Substitutions in an antibody Fv against a bacterial small hydrophilic protein

The target, a small hydrophilic protein from bacteria: MSGYSKEKADKLIAQHEANAAKIQQEADDLNTSGGTHPGKNAEVAELERDAQRARDKAAAVKELKKHHGD

The starting Fv, numbered sequentially along each chain: VH: QVQLLESGGGLVQPGGSLRLSCAASGFVFEYRKMSWVRQAPGKGLEWVSGINKFDDSTYYADSVKGRFTISRDNSKNTLYLQMNSLRAEDTAVYYCARLGYYSEYNWYIFYWGQGTLVTVSS VL: QSVLTQPPSASGTPGQRVTISCSGSSSISDKAGVSWYQQLPGTAPKLLIYKNNYRPSGVPDRFSGSKSGTSASLAISGLQSEDEADYYCSAWDSSLNGGVFGGGTKLTVL

Predicted starting complex, target first:
């Protein structure tokens, strides 16, 4: 019971999911901004990895919720 | 749209201190590497300091090492430069800069702020 | 230690091609490559070229970059009067563990 709360977990999940969506939007915007340079593709790939990192953080908190029966 | 808005510049005496701020919007701030770059009047660009994403590490040009401190507050989407022991040669326009996304060694600047002028003079 | 050396000035007439050189040392990181910035009077710098030869969206294709060894070049074809500006090259210098800028080149369009 030491610091876990459903409200804190829900808030953190929402934050990580919002971060993931925003980073994915940056990737989509860069990908459609014109030009097809290989450097652009590497930047889009880095943004998509960061979006996945944010989604993984949300998933980790979702597992914590399941552990506590929520 | 990415925006970088510097503030905190002004006139200060040698030996004085000043803190610059850069308000960031349009991106997830904590996921991006940031820098300060300055330009003395009539002179070229000079990198001052950088901070990694998640504020794991900081870097400084030799000319400011020990006197300037870069920091970030990810909850406020704000980058800072604390400038202490200011000297006349620190007089410059200071630009907030967001680095590119390319993973290792992403030293190029897609987004620049408008700059804030710091004048160090008696 | 490492210095990016640019000519202090360059000039050309409208429609011509002009090149601006940038010379560095072996300590300049190949992974980050060379970037180029245009600075119009009274404005913040603008990225023209990154990773030696790539243009961000919105930069005309008459701007191009190249690198050979420790030397890089910015080329501007079809020179226009609005290209009159200061141009800076930049790179990451591993020996300084920091970014470096060239001294800048003032381009005059005659």

Every structure and effect described here comes from computational prediction, and none is measured.

Trial 1. Problem: Good or bad for predicted binding: heavy-chain Y31->E/Y102->L? Solution: Very bad. In the starting design, our reference, Y31 lies against target I23, D50 and R53, and Y102 against target A42. The variant cannot be placed reliably on the target. Putting a carboxylate near target D50 is a plausible cause, but the substitutions are not tested separately here.

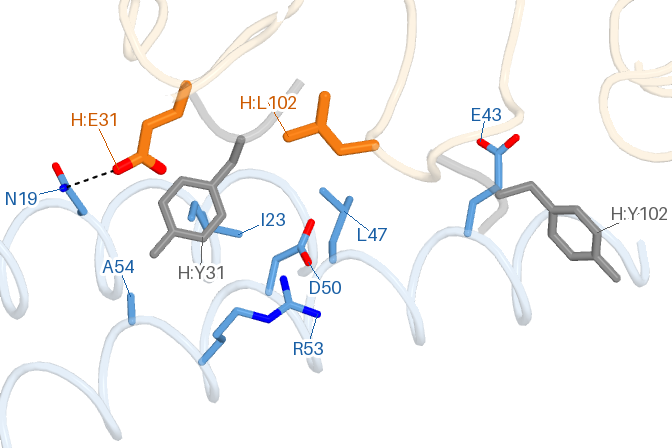
Heavy-chain Y31->E/Y102->L near target I23, E43, D50 and R53, with old side chains gray, new ones orange and target residues blue. The close-ups each come from a single predicted structure, whose polar contacts are dashed; the description keeps to bonds found in a majority of the models.

Trial 2. Problem: With heavy-chain Y31->F, is the binder predicted to become less sticky toward the target? Solution: Yes, less sticky. Phenylalanine still meets target I23 and D50, but the contact with R53 goes. Only a hydroxyl has been removed, which suggests that this partly polar site prefers a ring with a polar tip.

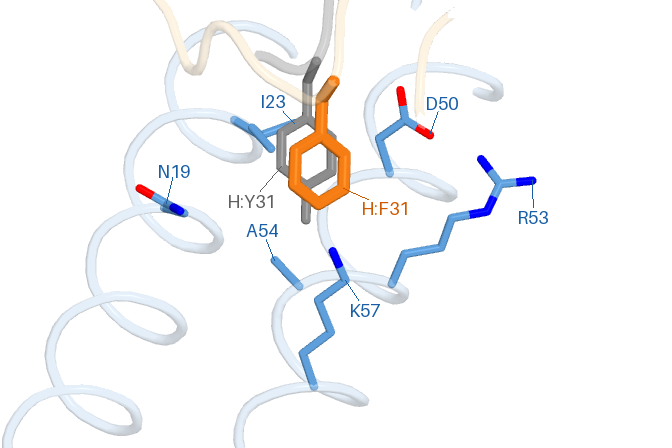
Heavy-chain Y31->F beside target I23, D50 and R53.

Trial 3. Problem: What is your verdict on heavy-chain Y31->F/Y101->R: a help, a hindrance, or neither for predicted binding? Solution: A hindrance. Y101 hydrogen-bonds to target E26 and rests against L30, E43 and L47. Arginine keeps L47 and forms a salt bridge with E26, but the binder shifts and heavy-chain R98 loses its own bridge to E26, so one ion pair merely replaces another. F31, now touching target I23, D50 and A54, is already unfavorable alone, leaving the arginine's effect uncertain.

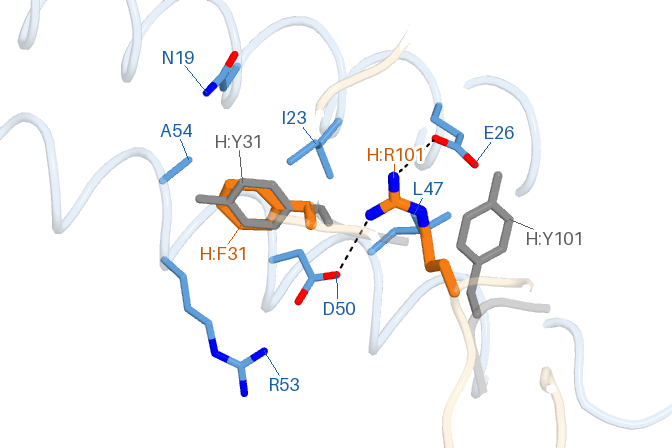
Heavy-chain Y31->F/Y101->R among target I23, E26, L47 and D50.

Trial 4. Problem: Is the heavy-chain V28->Y/Y101->D variant predicted to be a poorer binder than the reference? Solution: Yes, far poorer, with no dependable bound arrangement. The compact V28 sits against target N19, K22 and I23, where a tyrosine may be too bulky. Aspartate at 101 would bring negative charge toward target E26 and E43. Either could be responsible.

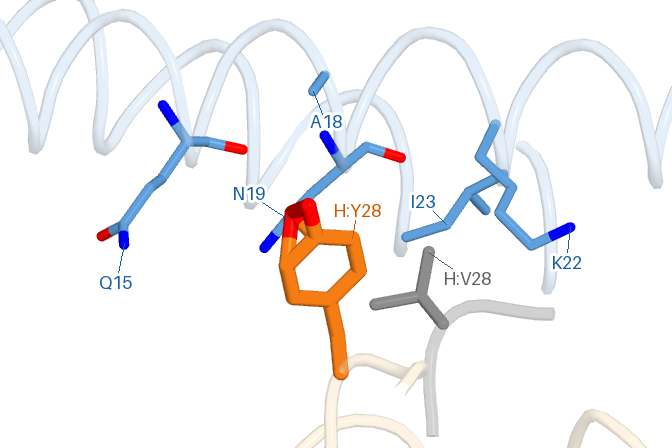
Heavy-chain V28->Y beside target N19, K22 and I23.

Trial 5. Problem: In the prediction, does the heavy-chain Y31->L variant hold onto the target as well as before? Solution: No, it holds on much less well, and its position becomes uncertain. Leucine fares worse than phenylalanine, so hydrophobicity alone seems insufficient. Spanning target I23, D50 and R53 probably takes the reach and flat face of a ring.

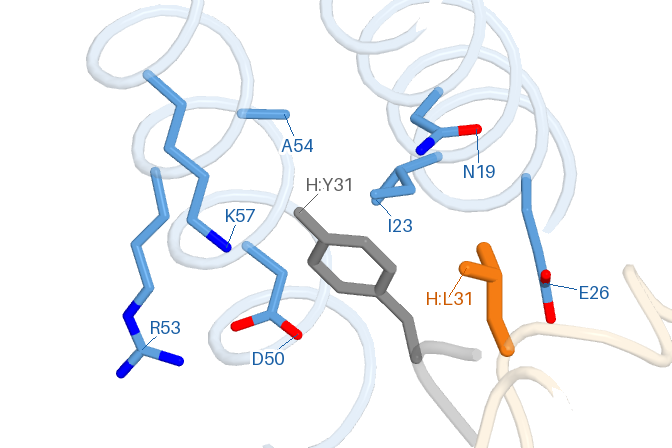
Heavy-chain Y31->L near target I23, D50 and R53.

Trial 6. Problem: Does heavy-chain F27->R leave predicted binding intact? Solution: No, it impairs it severely, and no trustworthy complex emerges. F27 only grazes target K22 and E26, so its contacts hardly explain the loss. An aromatic residue here often supports the fold of CDR-H1, and arginine may unsettle the loop that presents V28 and Y31.

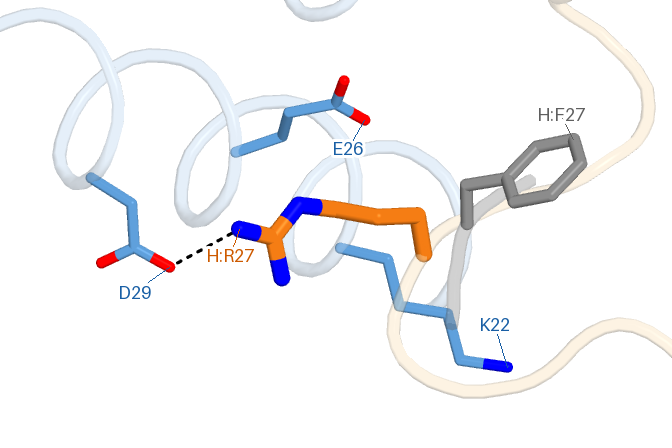
Heavy-chain F27->R near target K22, E26 and D29.

Trial 7. Problem: Good or bad for predicted binding: heavy-chain Y102->L/light-chain Y50->R? Solution: Good, and this variant becomes the reference. Y50, a framework residue, simply leans on target E43, whereas arginine forms a salt bridge with it. Heavy-chain N106 gains a hydrogen bond to the same glutamate, and L102 keeps target A42 while adding E46. Charge pairing is an attractive explanation, though this trial alone cannot assign the credit.

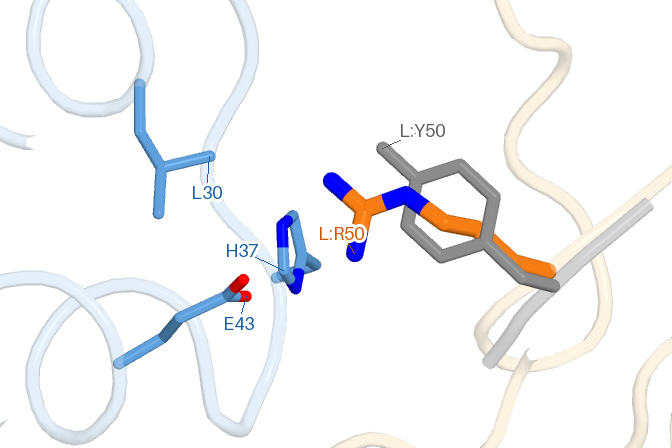
Light-chain Y50->R near target L30, H37 and E43, with the earlier binder superposed on the new pose.

Trial 8. Problem: With heavy-chain V28->M/light-chain R50->Y, is the binder expected to become less sticky? Solution: Yes, much less sticky. Methionine retains target N19 and I23 but loses K22. The restored tyrosine makes no lasting contact, giving up the salt bridge to target E43. Light-chain K51 pairs with E43 instead, apparently without making up for the combined losses.

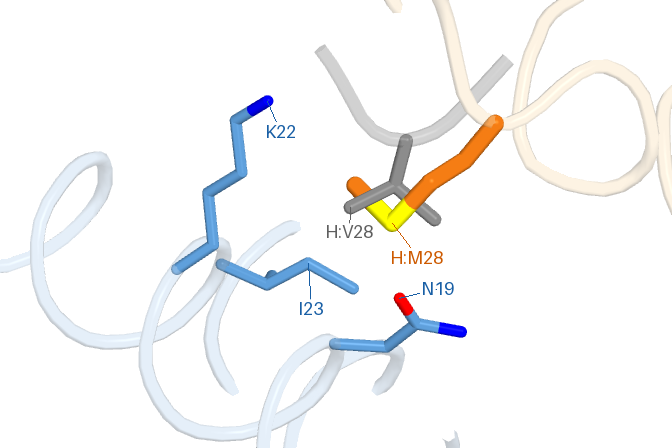
Heavy-chain V28->M against target N19, K22 and I23.

Trial 9. Problem: Is heavy-chain G26->S/light-chain Y54->K a help, a hindrance, or neither for modelled binding? Solution: A hindrance. Position 26 only brushes target K22, before and after. Y54 in CDR-L2 rests against H37 in a target loop, while lysine just skims G34 and H37. Losing the ring's contact is a likely cost, although replacing glycine could also strain the heavy-chain backbone.

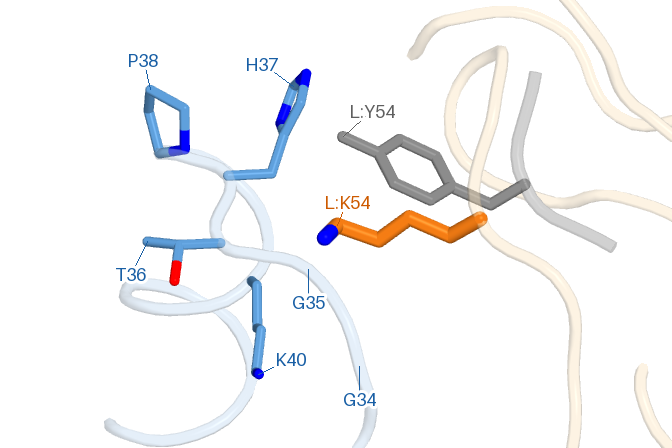
Light-chain Y54->K beside target G34, H37 and K40.

Trial 10. Problem: Is the heavy-chain L102->Y variant predicted to be a poorer binder than the reference? Solution: No, it is about equivalent, and the reference keeps leucine. Both side chains cover target A42 and E46. Tyrosine adds a backbone hydrogen bond with E46, and heavy-chain Y31 regains target R53, to no clear benefit. Since this variant differs from the start only by light-chain Y50->R, the gain in trial 7 appears to belong to that arginine.

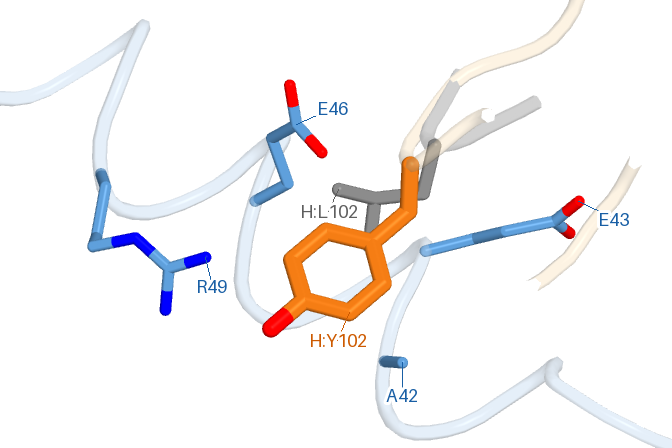
Heavy-chain L102->Y beside target A42, E43 and E46.

Trial 11. Problem: With light-chain R50 in place, is the heavy-chain Y31->F variant predicted to hold on as well as the reference? Solution: No, it holds on less well. Phenylalanine keeps target I23 and D50 and even adds A54. The contacts do not explain the drop, but the result again points to the hydroxyl.

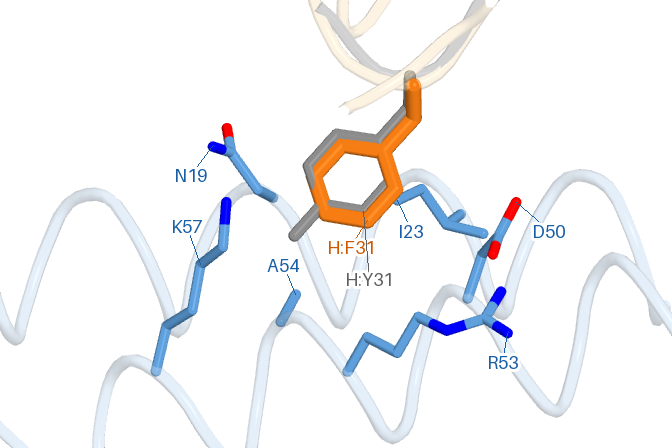
Heavy-chain Y31->F among target I23, D50 and A54.

Trial 12. Problem: Does heavy-chain F54->L leave predicted binding intact? Solution: Yes, and it improves it, giving a new reference. F54 in CDR-H2 lies against target D50 and R53, while leucine touches only R53. Heavy-chain Y108 also loses its hydrogen bond to target E43. These losses do not account for a gain; perhaps the smaller side chain lets neighboring residues settle better.

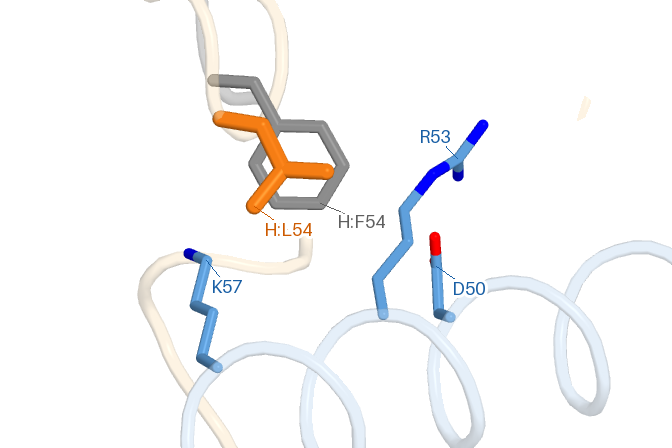
Heavy-chain F54->L near target D50, R53 and K57.

Trial 13. Problem: Good or bad for computed binding: heavy-chain Y101->H/light-chain K51->N? Solution: Good, and both are carried into the reference. Y101, by now against target E46 and L47 and hydrogen-bonded to D50, gives way to a histidine with no persistent contact. Light-chain position 51 moves its contact from target P38 to H37. Hydrogen bonds change hands too: light-chain N53 takes over from R50 at target H37, and heavy-chain Y108 from N106 at target E43, which heavy-chain L102 now also touches. The benefit may lie in this rearrangement, and neither substitution can claim it alone.

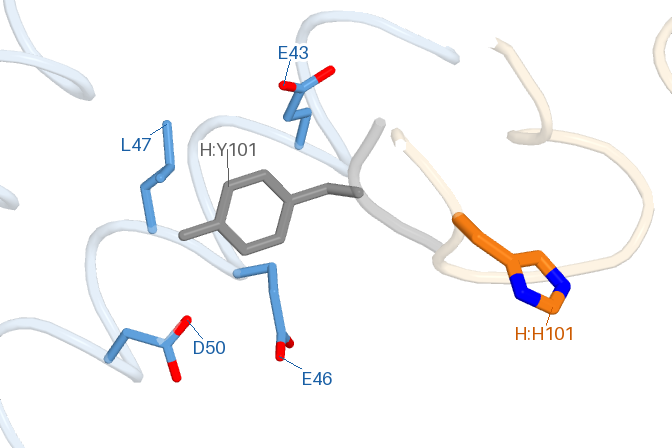
Heavy-chain Y101->H near target E43, E46, L47 and D50.

Trial 14. Problem: Is heavy-chain G26->K/Y31->F predicted to make the binder less sticky? Solution: Yes, far less sticky. In this reference Y31 hydrogen-bonds to the backbone of target A54, which phenylalanine cannot do with its side chain. K26, like glycine, scarcely reaches target K22. The binder shifts, and heavy-chain L102 leaves target A42, E43 and E46. New contacts, including a salt bridge from heavy-chain R98 to target E26, do not seem to compensate.

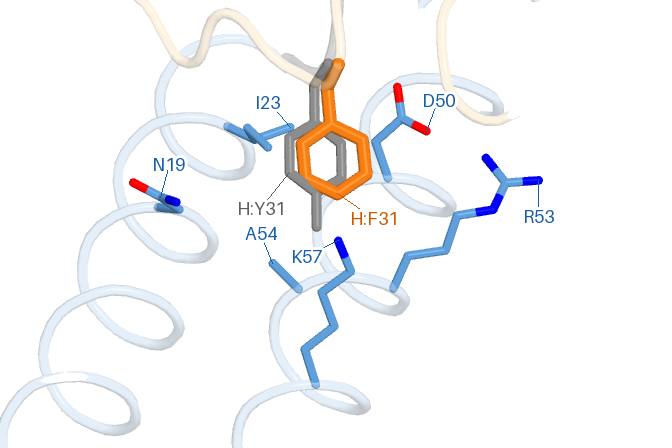
Heavy-chain Y31->F near target I23, D50, R53 and A54.

Trial 15. Problem: Your verdict on heavy-chain K53->Y/light-chain Y54->D: a help, a hindrance, or neither for predicted binding? Solution: A major hindrance. K53 forms salt bridges with target E46 and D50, despite the like charge of target R53 nearby. Tyrosine touches and hydrogen-bonds to D50 but offers no ion pair. On the light chain, aspartate abandons target H37 and K40 for G35 and a hydrogen bond to S33. The binder moves, again pulling heavy-chain L102 away, and either substitution could be the cause.

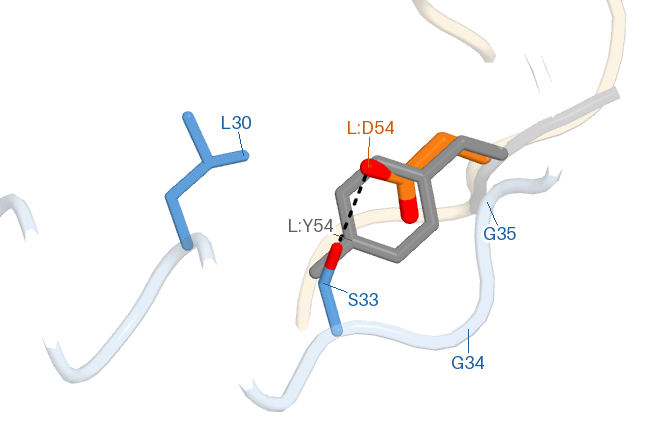
Light-chain Y54->D near target S33, G34 and G35, with the earlier binder superposed on the new pose.

Trial 16. Problem: Is the variant with heavy-chain Y31->F alone predicted to be a poorer binder than the current reference? Solution: Yes, far poorer. The ring keeps target I23, D50 and A54 and adds R53, but the hydrogen bond to the A54 backbone disappears. Contacts also change across the interface, with light-chain N53 losing target H37 and light-chain Y54 losing K40. The hydroxyl probably helps hold the binder in register, and its removal could suffice to explain trial 14.

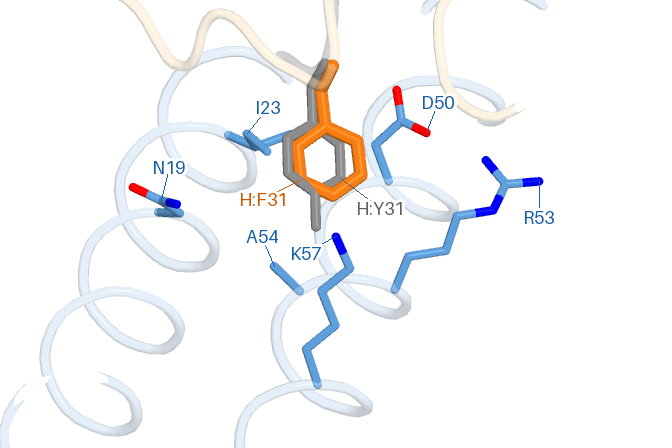
Heavy-chain Y31->F beside target I23, D50, R53 and A54.

Trial 17. Problem: Is the light-chain R50->H/Y54->D variant expected to hold onto the target as well as before? Solution: No, much less well. Histidine, shorter and mostly uncharged, touches target H37 and gives up the salt bridge to E43. Aspartate keeps H37 but loses K40. Heavy-chain L102 also comes off target A42 and E43, and light-chain N51 off H37. The missing arginine is a likely contributor, though its share is not isolated.

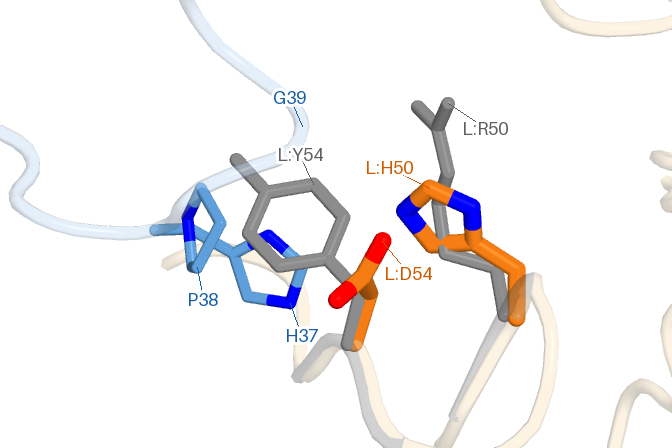
Light-chain R50->H/Y54->D near target H37, P38 and G39, with the earlier binder superposed on the new pose.

The best design is the reference from trial 13, carrying heavy-chain F54->L/Y101->H/Y102->L and light-chain Y50->R/K51->N. It is confidently modelled and predicted to bind far better than the start. Its sequence is: VH: QVQLLESGGGLVQPGGSLRLSCAASGFVFEYRKMSWVRQAPGKGLEWVSGINKLDDSTYYADSVKGRFTISRDNSKNTLYLQMNSLRAEDTAVYYCARLGHLSEYNWYIFYWGQGTLVTVSS VL: QSVLTQPPSASGTPGQRVTISCSGSSSISDKAGVSWYQQLPGTAPKLLIRNNNYRPSGVPDRFSGSKSGTSASLAISGLQSEDEADYYCSAWDSSLNGGVFGGGTKLTVL

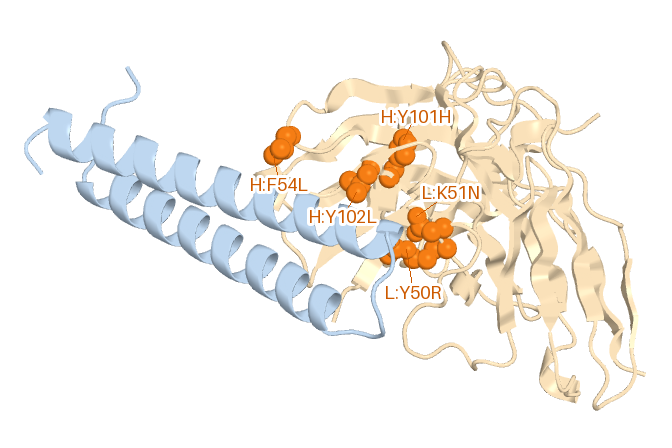
The final complex, with the target pale blue, the binder pale orange and side chains that differ from the start as orange spheres.

What does this target want? The predictions favor positive side chains facing its acidic helical surface: light-chain R50 at target E43, heavy-chain K53 at E46 and D50, and heavy-chain R32 at E26. Heavy-chain E30 supplies the opposite pairing with target K57, and heavy-chain Y108 hydrogen-bonds to E43. Of these, R50 has the most direct support.

They also favor tyrosine at heavy-chain 31, with its ring against target I23 and its hydroxyl available to the A54 backbone, alongside a compact V28 and an aromatic F27. Leucine is preferred to phenylalanine at heavy-chain 54, while either leucine or tyrosine serves at 102. At the target loop around H37, the favored design uses light-chain Y54 and the small polar N51 and N53, with N51 tested only together with heavy-chain H101.

The predictions argue against replacing heavy-chain Y31, even with phenylalanine, or putting arginine at heavy-chain 27. Less certainly, because these come in pairs, they discourage acidic residues facing the acidic surface, larger residues at heavy-chain 28, charged ones at light-chain 54, and giving up the salt bridges of light-chain R50 or heavy-chain K53.